# Reading the interface between a minibinder and a BTB domain

The starting design is a helical minibinder of 63 residues that rests against a BTB domain-containing protein from Amniota. All structures and binding outcomes described here come from computational prediction, not measurement.

Target sequence: MAAAAAHSVRVLRELNRQRAAGQFCDATLGVGGREFRAHWPVLASCSRFFRARGPGGPVALPDGLADTFQLLLDFFYTGRLALTAHNRARLLAAAEQLGVPDAVALCRAFRPRPRPRRRRPPGARGGPTARRAGGA

Starting design: SLKEEIEETEKQYQRLKIIIKILKKLAGVEEKNSPMYQKIMKAFEEQLEFYKKKLEELKKKAS

The two are predicted to dock like this:
Amino acid sequence: MAAAAAHSVRVLRELNRQRAAGQFCDATLGVGGREFRAHWPVLASCSRFFRARGPGGPVALPDGLADTFQLLLDFFYTGRLALTAHNRARLLAAAEQLGVPDAVALCRAFRPRPRPRRRRPPGARGGPTARRAGGA
Amino acid sequence: SLKEEIEETEKQYQRLKIIIKILKKLAGVEEKNSPMYQKIMKAFEEQLEFYKKKLEELKKKAS
Repeated sequence: MAAAAAHSVRVLRELNRQRAAGQFCDATLGVGGREFRAHWPVLASCSRFFRARGPGGPVALPDGLADTFQLLLDFFYTGRLALTAHNRARLLAAAEQLGVPDAVALCRAFRPRPRPRRRRPPGARGGPTARRAGGA
Repeated sequence: SLKEEIEETEKQYQRLKIIIKILKKLAGVEEKNSPMYQKIMKAFEEQLEFYKKKLEELKKKAS
């Protein structure tokens, strides 16, 4: 219970171990020439796209997802999204396309490390050089 | 073939039974009360039921 993430992830850790070992995976997903194996119930519990599709044969995902799907798949199995300023827009688009509301929320709430709340962070009073009227 | 489809469906059904048993044994009492555990296990149980129904339908076709 303390560090609820550790206790609540024992099942996900086991499923992630199985995924890494290729054990009991019943889903095959293709994107950008890459193949991913996974557990369909995990996909369906996290994604409206996979939930609506149902279990079945291999799924080909649009090539536009090639750079982001690994990150979303890791998120399904760990609860952690490797979100950065660089990849935010593409991850948001991918999460919307696959219907992953938890990832959409994380992407929309993402902010770079906040700067100090003062409007003039560097030394406060030495800040804005561009505002000085100065001939020269 | 229908025979091959029955065999594959049975394989998937048994695979899910094994996974569900493993996960239930692994999860502690507090984890079993968590929304995350319940969501995941509901999805596994629903898929197990899907394959059970599919297998029953296929066996009726074969009879």

The binder's first helix lies across target F24 and continues toward the target's N-terminal helix, where E31 of the binder's second helix also docks. The third binder helix covers a largely nonpolar surface around target L15, P41 and V42. Each round mutates the running best, initially the starting design.

## Around target F24 and the P41 helix

Round 1. Binder R15, in the first helix, leans on target F24. What does R15Y do?

Result: Computed binding goes down sharply, and no reliable pose emerges. Tyrosine can pair with phenylalanine, but this spot may need arginine's flexibility or charge.

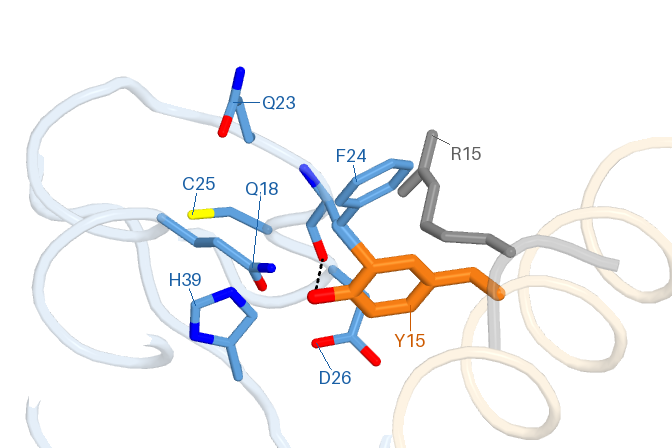
R15Y near target F24, C25 and D26, with the old side chain gray, the new one orange and target residues blue. In every panel, a dashed line is a polar contact in that particular model; the text goes by what most predictions agree on, which may be fewer bonds.

Round 2. In the third helix, binder Q47 touches target W40 and P41. How does Q47W fare?

Result: The variant is expected to be a much weaker binder. Tryptophan keeps both partners and adds target A44, G54 and P55, so the contacts alone do not explain the loss.

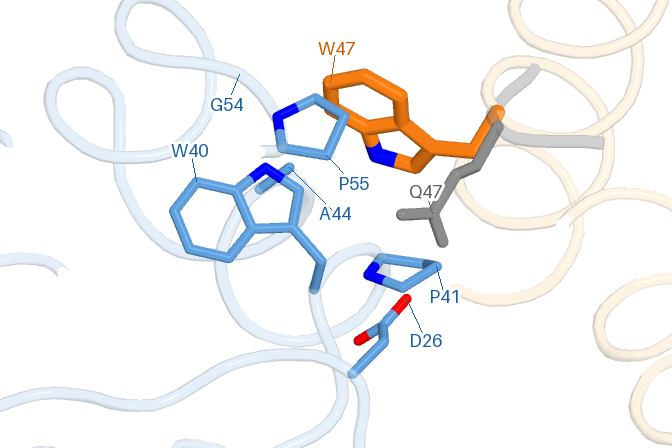
Q47W among target W40, P41, A44, G54 and P55.

Round 3. One helical turn away, binder A43 sits against target P41. What follows from A43W?

Result: The mutation is predicted to be very damaging, leaving the binder's placement uncertain. A gap that fits a methyl group probably cannot hold a double ring.

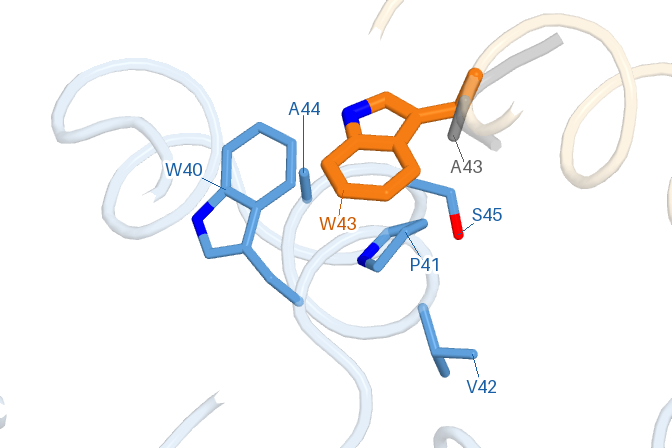
A43W overlaid on the earlier pose, beside target W40, P41 and S45.

Round 4. Binder R15 contacts target F24, while binder G28, in a loop, grazes target R10. What happens with R15H+G28E?

Result: The pair is predicted to bind far worse, with no dependable pose. Histidine lacks arginine's reach, and the loop may need glycine's backbone freedom; either could be responsible.

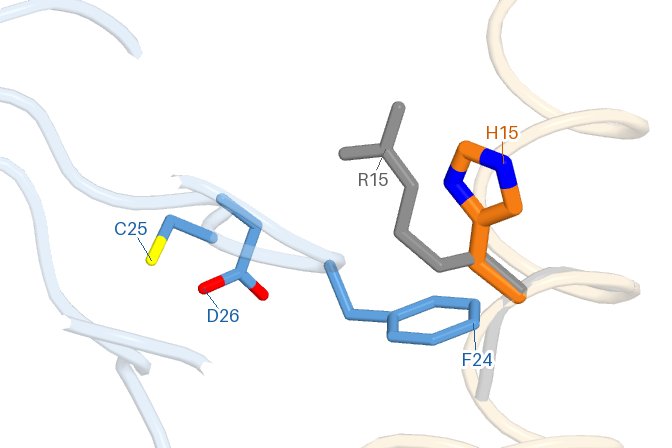
R15H superimposed on the earlier pose, near target F24, C25 and D26.

Round 5. Binder R15 and A43 meet target F24 and P41, respectively. How does the more hydrophobic pair R15F+A43L compare?

Result: Computed binding falls steeply, and the binder cannot be placed with confidence. Both lost arginine and added bulk at position 43 are plausible causes, given the earlier single mutations.

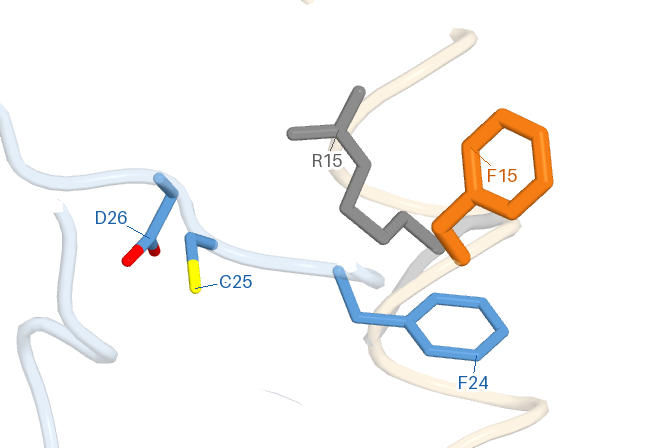
R15F laid over the earlier pose, with target F24, C25 and D26.

Round 6. Binder K39 rests on target S45 and hydrogen-bonds to its backbone. What does the charge reversal K39D bring?

Result: It is predicted to be highly harmful, and no clear pose remains. Short, negative aspartate cannot donate a hydrogen bond as lysine does, which likely matters here.

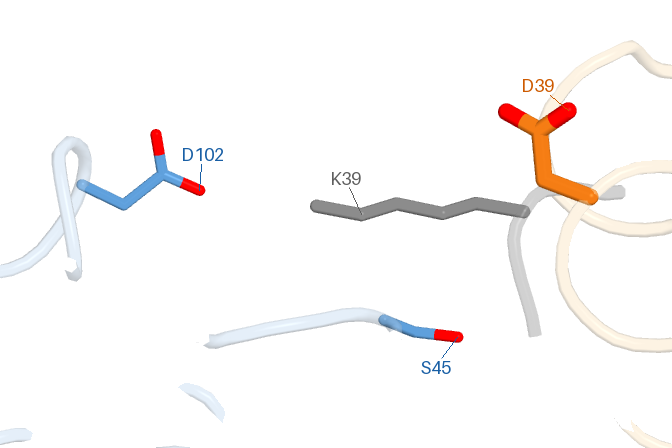
K39D with target S45 and D102.

## The target's N-terminal helix and the surface beside it

Round 7. Binder L26 touches target E14 and makes a backbone hydrogen bond to target R10. Binder E31 lies against target H7, S8, R10 and V11, hydrogen-bonding to the backbone of the last two. What is the effect of L26V+E31N?

Result: A much weaker binder is expected. Valine touches target V11 and E14, while asparagine contacts only target H7, including a backbone hydrogen bond. Losing glutamate's anchoring may be costly, though L26V could contribute.

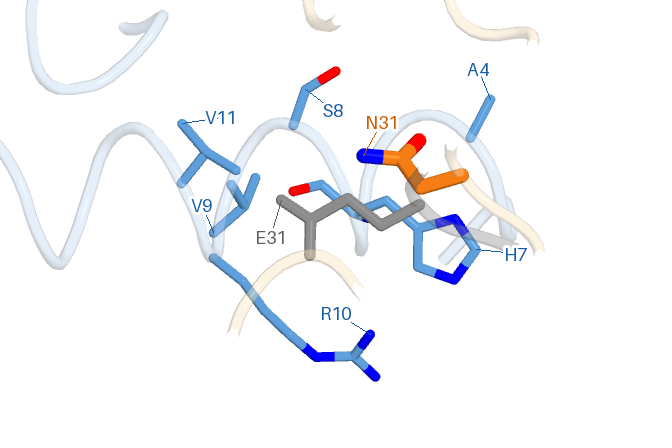
E31N beside target H7, S8, R10 and V11.

Round 8. Back at binder A43, which abuts target P41, how does A43F behave?

Result: This variant is predicted to bind far worse and lacks a trustworthy pose. As with tryptophan, the ring probably crowds the target helix.

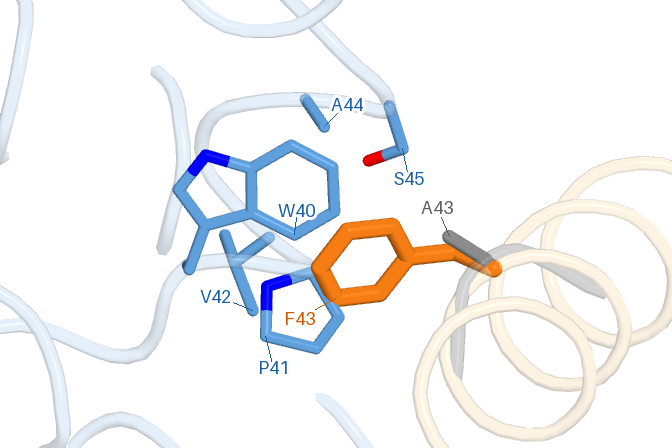
A43F placed on the earlier pose, near target W40, P41 and S45.

Round 9. Binder Q12, in the first helix, only brushes target D26, and binder I40, in the third, contacts target L12. Where does Q12N+I40L lead?

Result: The pair is predicted to be advantageous and becomes the running best. Asparagine settles against target D26, and leucine meets target L15 and V42. Binder Y51 gains a hydrogen bond to target D26, while binder E31 loses its hold on target R10. Leucine's different branching may suit the nonpolar patch, but neither mutation can be credited alone.

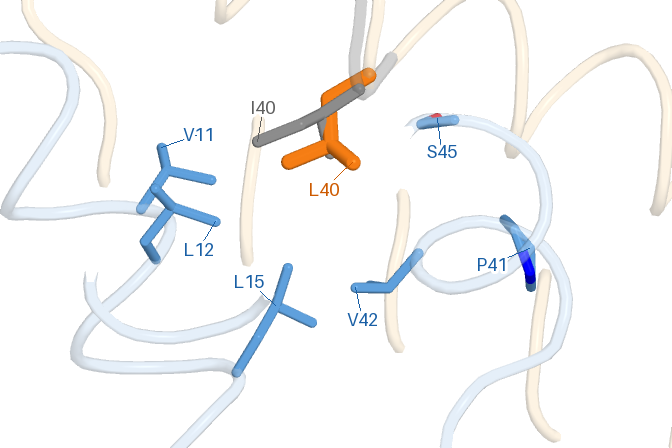
I40L among target L12, L15 and V42.

Round 10. Binder L23 nestles against target V11, E14 and L15, and binder L40 against target L15 and V42. What comes of L23Y+L40H?

Result: Computed binding drops far below that of the running best, with no convincing pose. Rings bearing polar atoms probably fit poorly where the leucines cover nonpolar side chains.

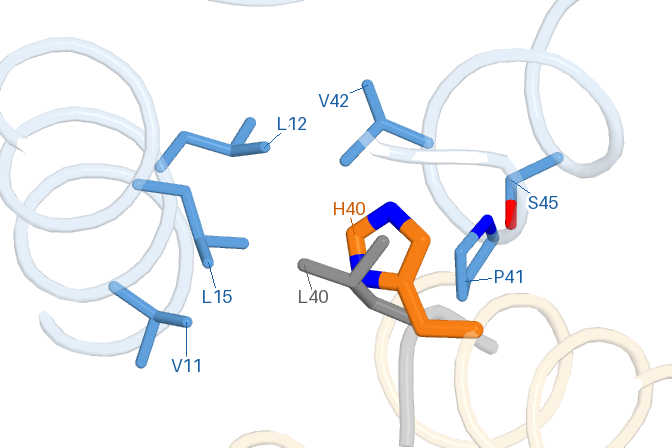
L40H with target L12, L15 and V42.

Round 11. Binder I19 presses on target F24, and binder M36 on target S8. How does I19Y+M36S turn out?

Result: The combination is predicted to be severely damaging, and its docking is unresolved. Tyrosine may crowd target F24, or serine may leave a gap where methionine sits.

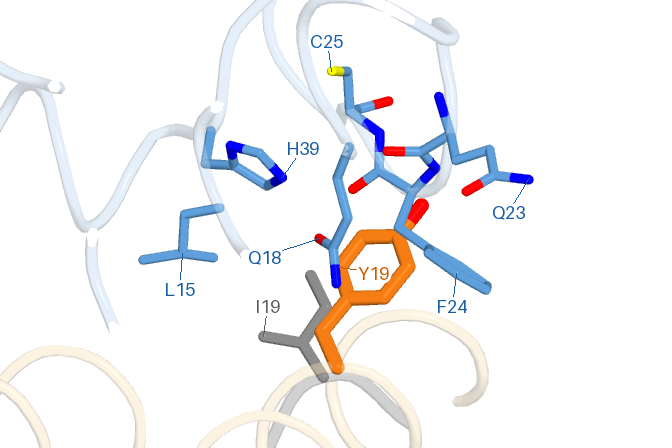
I19Y overlaid on the earlier pose, near target L15, Q18 and F24.

## The two ends of the site, near target H7 and P55

Round 12. Binder E31 now touches target H7, S8 and V11, hydrogen-bonding to the backbone of the last. Binder Q47 touches target P41 and P55. What does E31T+Q47R change?

Result: The design is predicted to bind worse. Threonine reaches only target H7, with a hydrogen bond, while arginine adds target W40 to glutamine's partners. Binder K39 and F50 lose their packing against target S45 and P55, respectively. Shortening position 31 is one plausible cause.

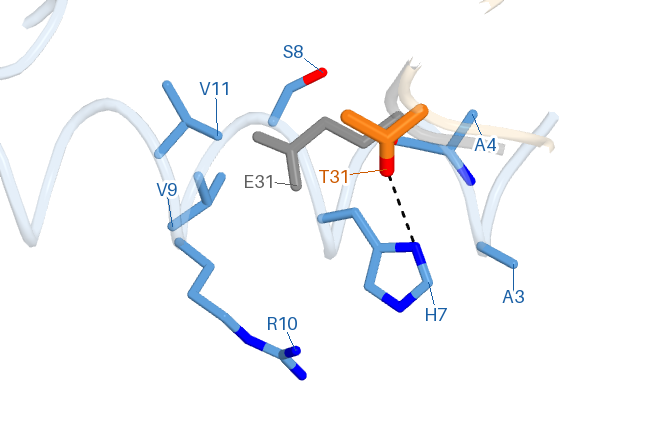
E31T near target H7, S8 and V11.

Round 13. With binder Q47 still against target P41 and P55, what about Q47Y?

Result: Computed binding goes up greatly, making this the running best. Tyrosine spans target W40, P41, A44 and P55, and binder Y51 also gains contact with target P55. Aromatic rings often stack well on proline, yet tryptophan reaches similar partners in round 2 with the opposite outcome. Tyrosine's smaller ring may fit better, or the presence of Q12N+I40L may matter.

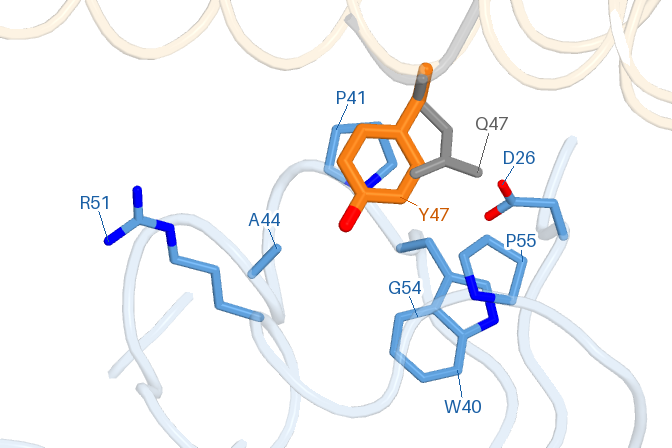
Q47Y among target W40, P41, A44 and P55.

Round 14. In this running best, binder E31 keeps its contacts with target H7, S8 and V11 and forms a salt bridge with target R10. Binder A43 still meets target P41. How does E31M+A43I perform?

Result: It is expected to be a weaker binder. Methionine touches target H7 and V11 without glutamate's polar bonds, and isoleucine touches target P41 and S45. Binder E46 gains a salt bridge to target R51, but binder L23, K39 and L40 lose their links to target E14, S45 and L15, respectively. The missing anchor or the added bulk may shift the binder.

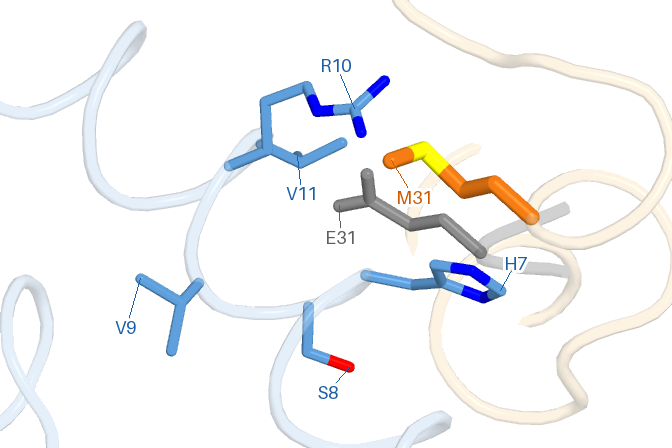
E31M beside target H7, R10 and V11.

## Along the binder's first helix, from target D26 to E14

Round 15. Binder L16 contacts target P41, and binder A27, in a loop, skims target V11. What happens under L16H+A27W?

Result: The pair is predicted to be harmful. Histidine hydrogen-bonds to target D26, and tryptophan lies on target V11. However, binder L26 loses target R10, and binder E31 loses target S8 and its bond to the target V11 backbone. The new contacts may come at the expense of that anchor.

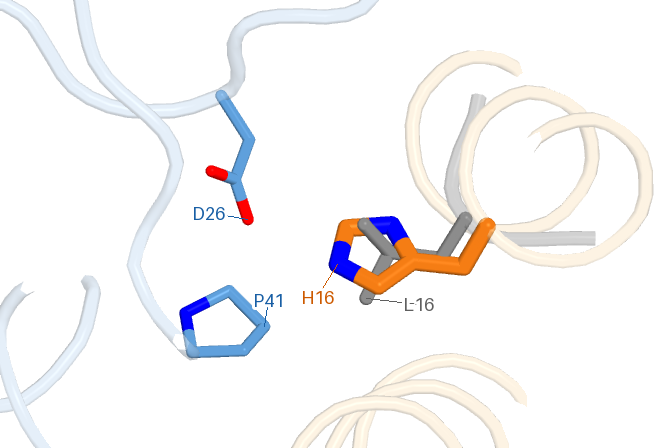
L16H with target D26 and P41.

Round 16. Binder L26 rests against target R10 and E14, and binder L40 against target L15 and V42. What does L26R+L40M yield?

Result: Computed binding goes down heavily. Arginine forms a salt bridge with target E14 but approaches the like-charged target R17, while methionine makes only glancing contact with target V42, S45 and C46. Repulsion, looser packing or both could explain the drop.

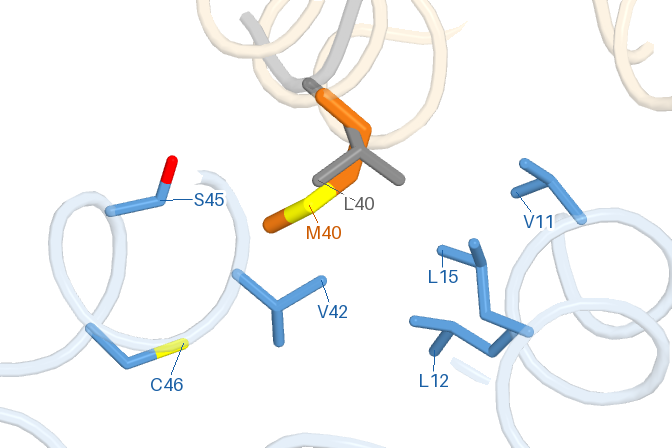
L40M near target L15, V42, S45 and C46.

## The whole interface

The best design overall carries Q12N+I40L+Q47Y and is predicted to bind far better than the starting design, with a confidently modelled interface.

Final design: SLKEEIEETEKNYQRLKIIIKILKKLAGVEEKNSPMYQKLMKAFEEYLEFYKKKLEELKKKAS

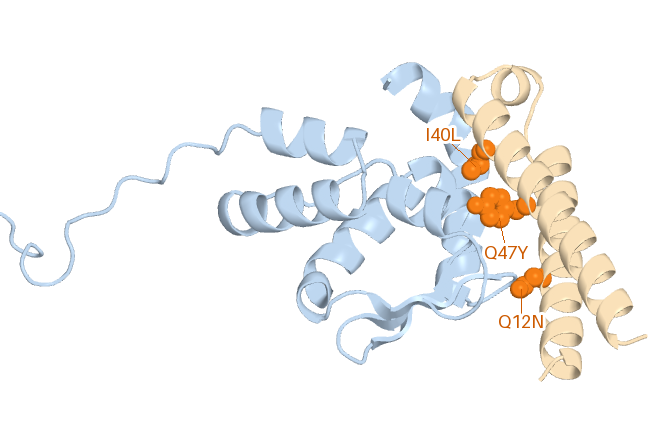
The final complex, with the target pale blue, the binder pale orange and the side chains from Q12N+I40L+Q47Y as orange spheres.

The predictions favor a closely fitted nonpolar center: binder L23, L40 and F44 around target L15, and binder I18 and I19 on target F24. Tyrosine at binder position 47, against target W40, P41 and P55, gives the only gain traced to a single mutation. Binder N12 and L40 are favored as a pair.

Around that center, the predictions favor keeping long, charged binder side chains: R15 over target F24, K39 bonding to the target S45 backbone, and E31 holding target R10 and V11. The case for E31 rests on paired mutations only.

They argue against aromatic rings at binder position 15, aspartate at 39, bulky replacements for alanine at 43 and, at least in the starting design, tryptophan at 47. Histidine or methionine at 40 and arginine at 26 also warrant caution, though none is tested alone. On this target, extra contacts appear useful only when the side chain fits without disturbing the existing anchors.